Scientist: A cysteine on one helix of the target, adenosylcobinamide kinase from Clostridia, lies among the aromatic rings of an 83-residue minibinder.

The target sequence is: MILVTGGSSQGKREFVRQYLGEQDADGFVWTEGEKASWEEFMDGRFCRDFQLFVRRVMEGSAGPSCRERKGLSTDQILEQLLEELLAGPKNRVLVTDEIGCGIVPAEAFERLYREETGRLCCRIAGEAEEVWRVCCGAGMRIK

The starting binder is: SALRQYFTNYARQRVAMLEQTGAELVAKKKAGTATPEEEAEWEGALKRITDMIKEWRDAGSISEAVYLELRKRLRAAQDALDQ

Folding the sequences together gives this model.
Amino acid sequence: MILVTGGSSQGKREFVRQYLGEQDADGFVWTEGEKASWEEFMDGRFCRDFQLFVRRVMEGSAGPSCRERKGLSTDQILEQLLEELLAGPKNRVLVTDEIGCGIVPAEAFERLYREETGRLCCRIAGEAEEVWRVCCGAGMRIK
Amino acid sequence: SALRQYFTNYARQRVAMLEQTGAELVAKKKAGTATPEEEAEWEGALKRITDMIKEWRDAGSISEAVYLELRKRLRAAQDALDQ
């Protein structure tokens, strides 16, 4: 797996398409964290907006089947998210916004969302073969 | 290394957020407006980051110097809340 991180609107999608997506030019399709079902996201090769998928999972608008998530805490669902994500396509490129910067949110959910998303990204970075940070269209290899 | 710096930046962001929310909670306790939910949230966050930085220090994801810095800051934040 390759993790691509960076601030919003820093050119991460163009970086992936230009440097990481060329092997599958005809099959290049984004799986979108804002819209994808749990199953679609876990099967996706080129996944973007991971932070929005995490948000939807934490809000309860995305998740494993109702049968699988019965009696599970948010923490347990997020552990299952990570396990399935890492067990998915070995050649996955995962794109996420960095959301841990700026003013501390006033709302408890927003603070927890920043915490959980950042923690997941650190755990993914530990397992990924490559980690890139994109700033102003330029990629820097951090792993 | 760049990966250790990635882990360090996140850990520092978490501790900074806990310090700020702790200071706000201290003010609310003095004003009598702190809720049990706010206190539980803060205590949960303290436990999670404490356990995480211990794990990360043991795994080499953060340096011993960074670990000691963060532990000192967390202890100070907890002490301020317990006054």

Colleague: That is target Cys122, contacted by binder Tyr6, Phe7, Tyr10 and Trp56. All structures and outcomes here are predictions, untested by experiment. Every swap is in the binder, and each variant is compared with the parent sequence, meaning the best design so far.

Scientist: Glu41, on binder helix 2, touches target Ala108 and forms a salt bridge with target Arg111. Is E41Q likely to reinforce the interaction?

Colleague: No, it is predicted to undermine it severely, and no reliable binding mode emerges. Glutamine is similar in size but neutral, so the negative charge probably matters.

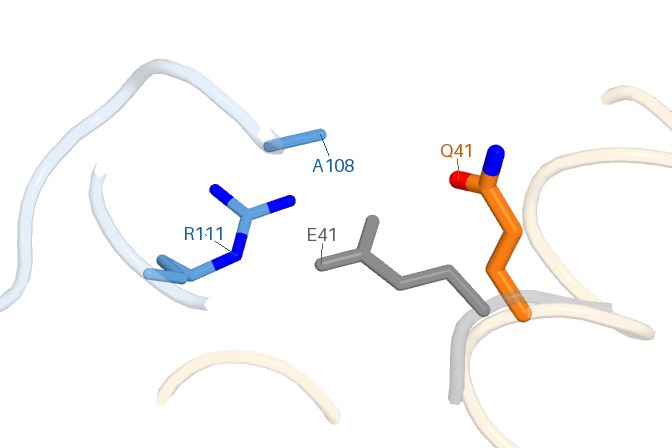
E41Q, with the old side chain gray, the new one orange, and target Ala108 and Arg111 blue. Only one of the repeated predictions is pictured each time, with dashes for its possible hydrogen bonds; a bond that most other predictions lack is treated as absent in the text.

Scientist: Tyr6, on binder helix 1, rests against target Thr5, Cys122, Ala125 and Ile142. Would Y6I bind better or worse?

Colleague: Worse, by prediction. The binder sits differently, and its Ile6 finds no lasting contact. A shorter, branched side chain probably cannot span this largely nonpolar patch.

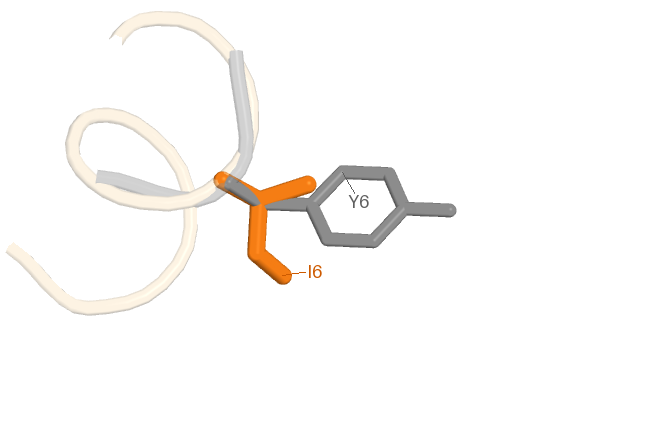
Y6I, with no target residue close enough to draw.

Scientist: Phe7 on helix 1 touches target Cys122, while Arg48 on helix 2 pairs with target Glu115. Could F7N/R48K cost the binder some grip?

Colleague: Yes, the predicted grip loosens. The binder shifts, and neither new residue keeps a steady contact. Losing the ring or shortening the cation could each be responsible.

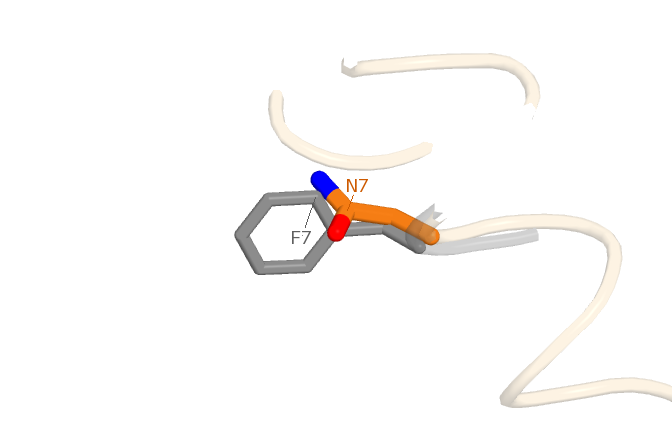
F7N, with no target residue near enough to show.

Scientist: Does Y6L, replacing the ring on the patch around target Ala125, bind less or more avidly?

Colleague: Far less avidly in the prediction, with no dependable placement. Like isoleucine, leucine is hydrophobic, which suggests that this alone cannot replace tyrosine's shape and reach.

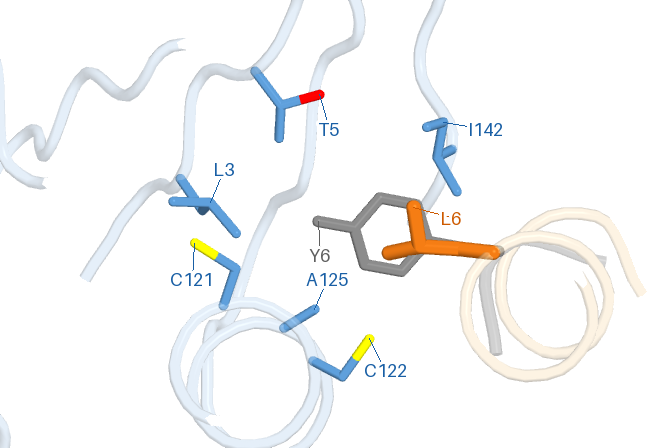
Y6L amid target residues including Thr5, Cys122, Ala125 and Ile142.

Scientist: E41N/A45L changes the partner of target Arg111 and a helix 2 alanine with no steady target contact. Is the interaction likely to be reinforced?

Colleague: No, it is expected to weaken. The binder docks differently, with neither new residue engaged. Lost charge would fit the E41Q result, though the leucine may contribute.

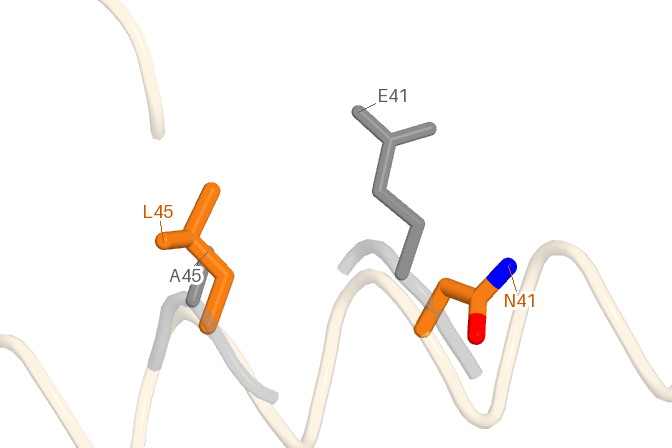
E41N/A45L, with no target residue within drawing range.

Scientist: Would A45N alone, at that noncontacting position, bind better or worse?

Colleague: Much worse, by prediction, and no convincing complex forms. The contacts don't explain it, though a larger side chain may fit poorly near target Glu115.

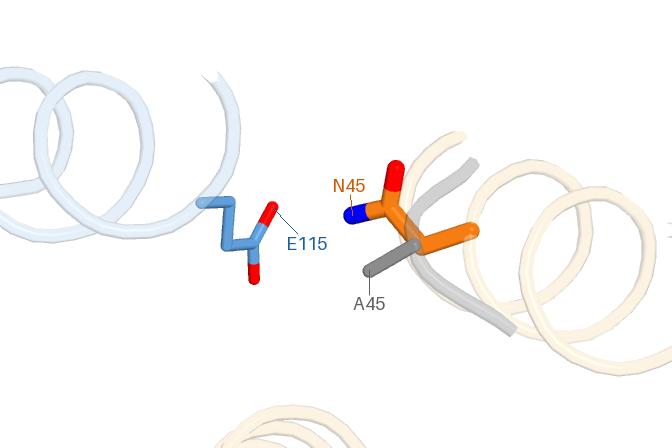
A45N beside target Glu115.

Scientist: On helix 1, binder Leu3 touches target Lys143 and shares a backbone hydrogen bond with target Ile142, while binder Phe7 meets the cysteine. Could L3F/F7M cost some grip?

Colleague: Yes, the modelled grip loosens greatly, leaving the placement uncertain. Both swaps remain hydrophobic, so shape may matter, but neither can be singled out.

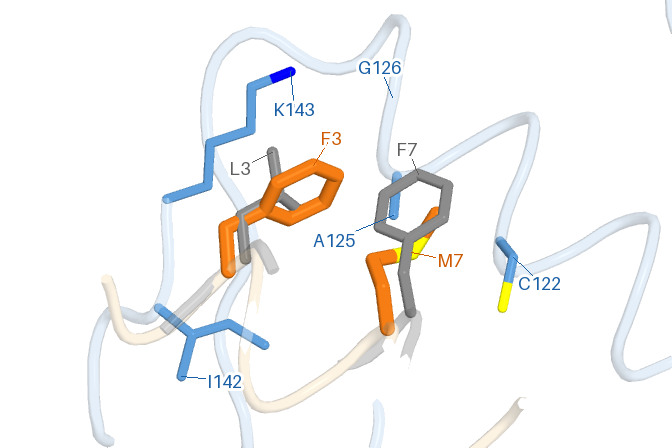
L3F/F7M with target Cys122, Ala125, Gly126, Ile142 and Lys143.

Scientist: Met17 on helix 1 lies against target Val104 and Arg111, and binder Arg48 pairs with target Glu115. Does M17V/R48K bind less or more avidly?

Colleague: Far less avidly, as computed, with no trustworthy arrangement. Both side chains get shorter, and either might fall short of its partners.

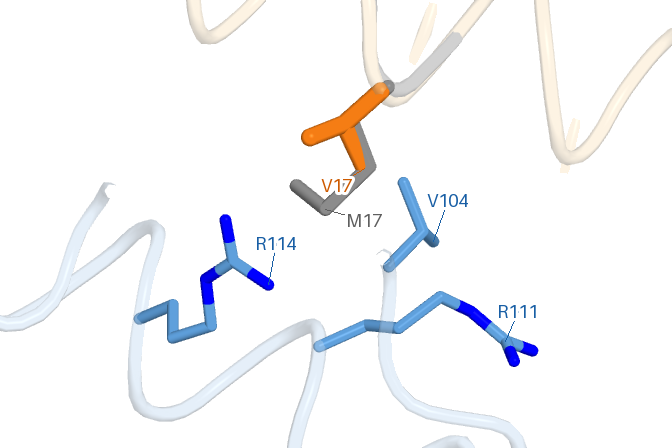
M17V with target Val104, Arg111 and Arg114.

Scientist: Ala2, at the start of helix 1, rests on target Ile142. Is A2G likely to reinforce the interaction?

Colleague: Yes, it is predicted to, and this becomes the parent sequence. Gly2 only grazes target Ile142, while binder Leu3 gains contact with target Ala125. The helix end may settle differently in this sequence.

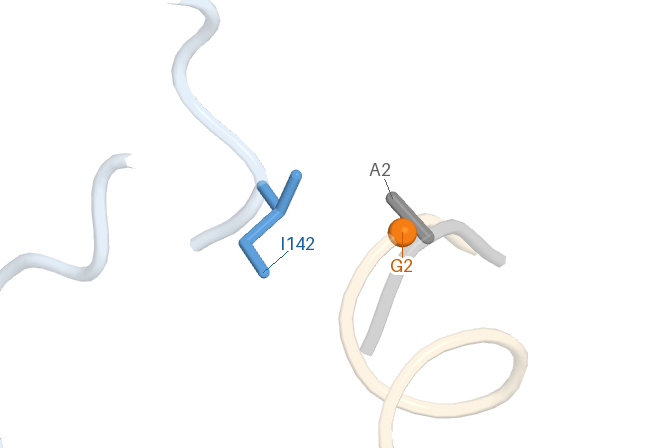
A2G beside target Ile142.

Scientist: Binder Leu3 now touches target Ala125 and Lys143, and Gln20, farther along helix 1, touches target Val104. Would L3V/Q20L bind better or worse?

Colleague: Much worse in the prediction, with no credible docking. Valine may lack leucine's reach, but the loss of the polar glutamine could also be responsible.

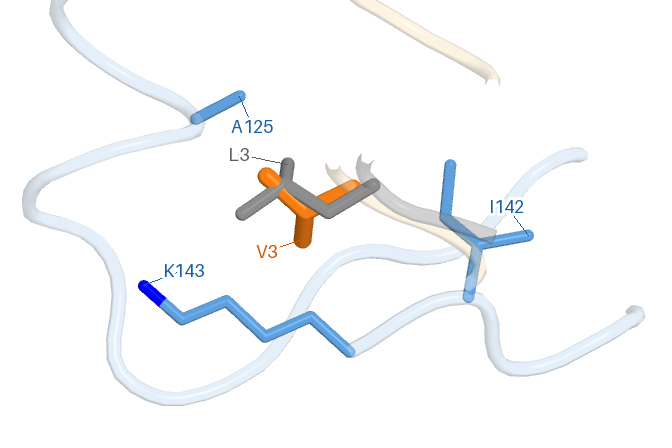
L3V with target Ala125, Ile142 and Lys143.

Scientist: Tyr10 on helix 1 covers target Gly118, Arg119 and Cys122, and hydrogen-bonds to the target backbone at Glu115 and Arg119. Could Y10K cost some grip?

Colleague: Yes, the predicted grip loosens sharply, and the binder has no clear seat. A flexible, charged chain probably cannot replace a flat ring lying over glycine.

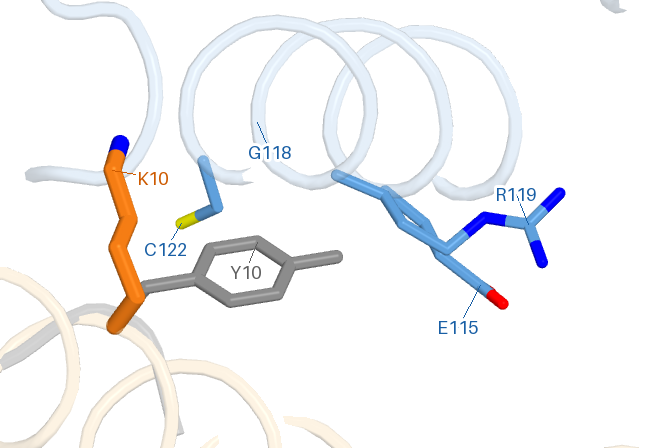
Y10K with target Glu115, Gly118, Arg119 and Cys122.

Scientist: Does R48M, replacing the salt-bridge partner of target Glu115, bind less or more avidly?

Colleague: Far less avidly, by prediction, with no reliable complex. Methionine is long but uncharged, so the ion pair seems important.

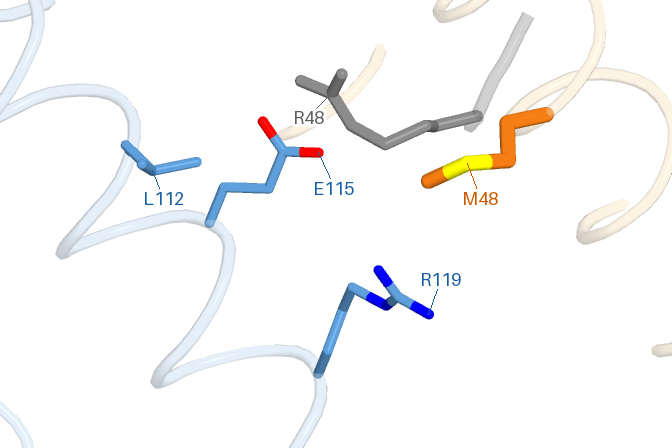
R48M with target Leu112, Glu115 and Arg119.

Scientist: G2V/R48H changes that same arginine and the glycine grazing target Ile142. Is the interaction likely to be reinforced?

Colleague: No, it is predicted to be badly undermined. The binder moves, and neither new residue holds a contact. Short, mostly neutral histidine is probably a poor substitute for arginine, though valine may contribute.

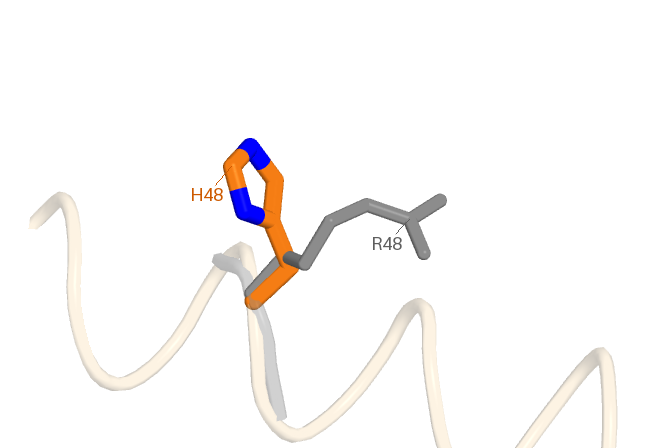
R48H, with no target residue close enough to draw.

Scientist: Val26 on helix 1 and Leu46 on helix 2 make no steady target contact. Would V26R/L46H bind better or worse?

Colleague: Better, as computed, so both swaps join the parent sequence. Neither new residue engages the target, and the contacts leave the gain unexplained.

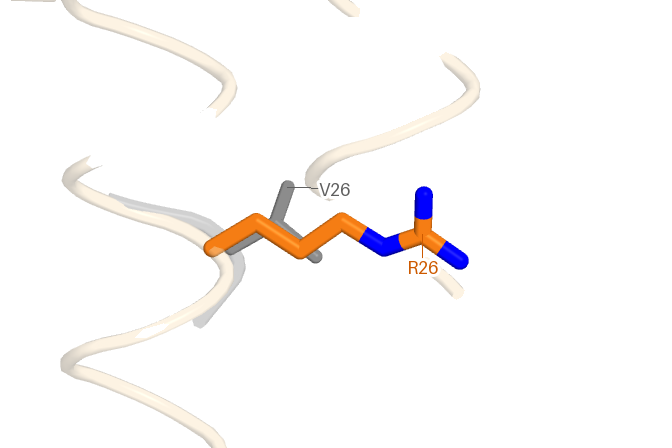
V26R, with no target residue near enough to show.

Scientist: Could Y10F, removing the hydroxyl that bonds to the target backbone, cost some grip?

Colleague: No, the predicted grip stays about the same, and the parent keeps tyrosine. Phe10 covers target Glu115, Gly118, Arg119 and Cys122. Binder Met52 gains contact with target Arg119, while binder Gln13 leaves target Gly100 and binder Arg14 loses its salt bridge to target Glu115. The ring appears to matter more than the hydroxyl.

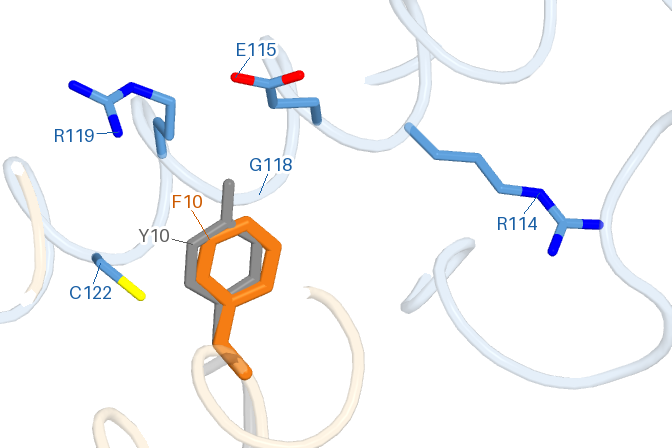
Y10F with target Arg114, Glu115, Gly118, Arg119 and Cys122.

Scientist: Does M17D, replacing the methionine against target Val104 and Arg111, bind less or more avidly?

Colleague: More avidly in the prediction, and it is carried forward. Asp17 still touches target Val104 and adds a salt bridge to target Arg114, the likely source of the gain. Binder Arg14 gives up its bridge to target Glu115 and hydrogen-bonds to the backbone of target Gly100, despite nearing the like-charged target Arg114. Binder Gln13 loses contact with that glycine.

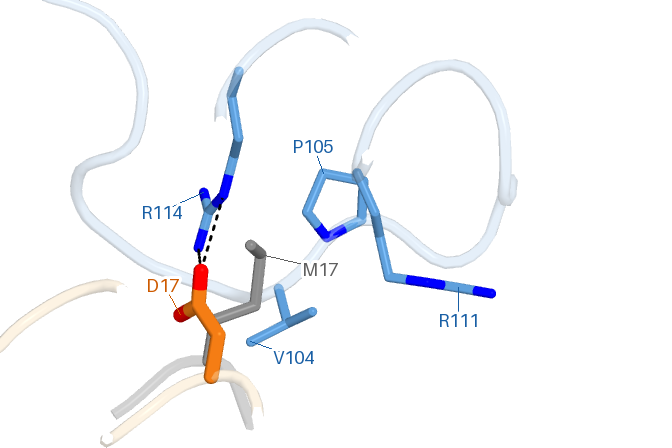
M17D with target Val104, Pro105, Arg111 and Arg114.

Scientist: Arg14 on helix 1 now bonds to target Gly100 and leans on target Glu115. Is R14Y likely to reinforce the interaction?

Colleague: No, it is predicted to weaken it greatly. Tyr14 touches target Glu115 and Gly118 and takes over binder Tyr10's hydrogen bonds to the target backbone. Tyr10 also loses its packing against target Arg119, although binder Gln13 regains target Gly100. The two rings probably compete for one site.

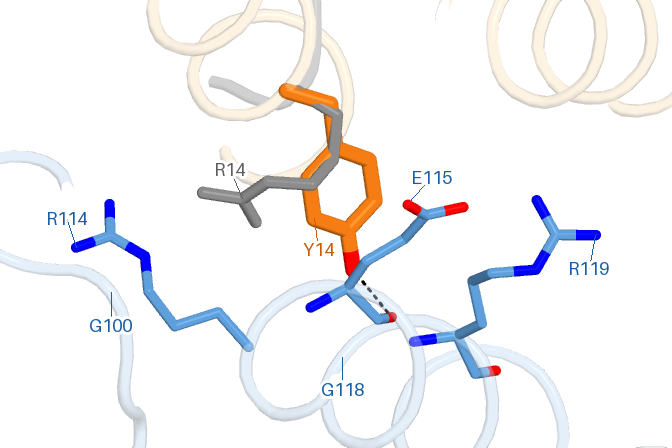
R14Y with target Gly100, Arg114, Glu115, Gly118 and Arg119.

Scientist: Would G2A, restoring alanine where glycine grazes target Ile142, bind better or worse?

Colleague: Neither; predicted binding is about the same, so glycine stays. Ala2 rests on target Ile142 again. Glycine's earlier advantage may depend on the surrounding sequence.

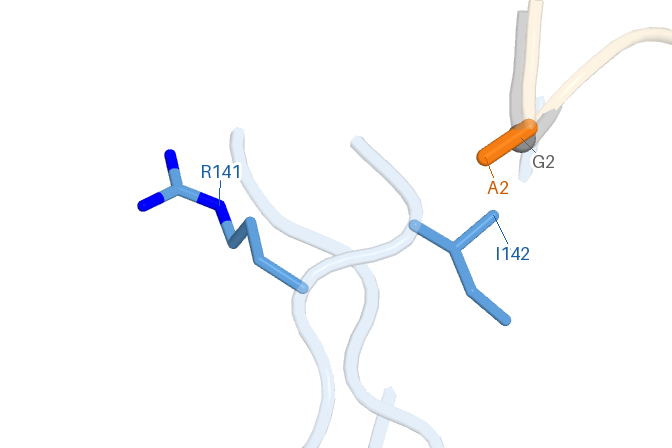
G2A with target Arg141 and Ile142.

Scientist: Which design is best overall?

Colleague: A2G/M17D/V26R/L46H, predicted to bind far better than the start. Its sequence is: SGLRQYFTNYARQRVADLEQTGAELRAKKKAGTATPEEEAEWEGAHKRITDMIKEWRDAGSISEAVYLELRKRLRAAQDALDQ

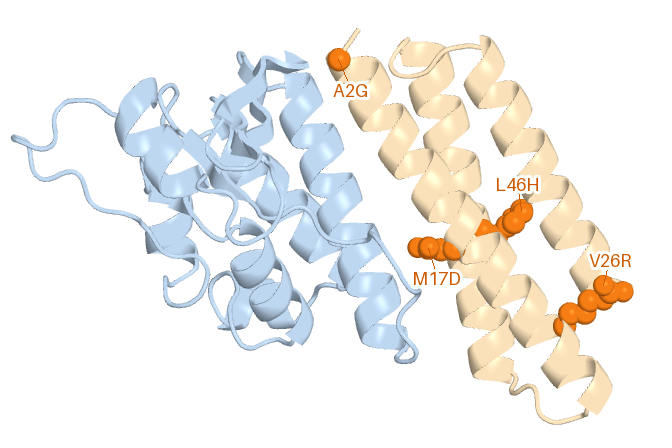
The final complex, with the target pale blue, the binder pale orange and side chains differing from the start as orange spheres.

Scientist: So what does this target want from a binder?

Colleague: The predictions favor aromatic rings around target Cys122: tyrosine at binder position 6, and tyrosine or phenylalanine at 10. Binder Leu3, Phe7 and Trp56 add packing, though no variant isolates their roles. They also favor complementary charges, with binder Asp17, Glu41 and Arg48 facing target Arg114, Arg111 and Glu115, respectively.

On the binder, they support keeping Arg14, Ala45 and glycine or alanine at 2. They argue against branched aliphatic residues at 6, lysine at 10, a competing tyrosine at 14, and removing the charge at 41 or 48.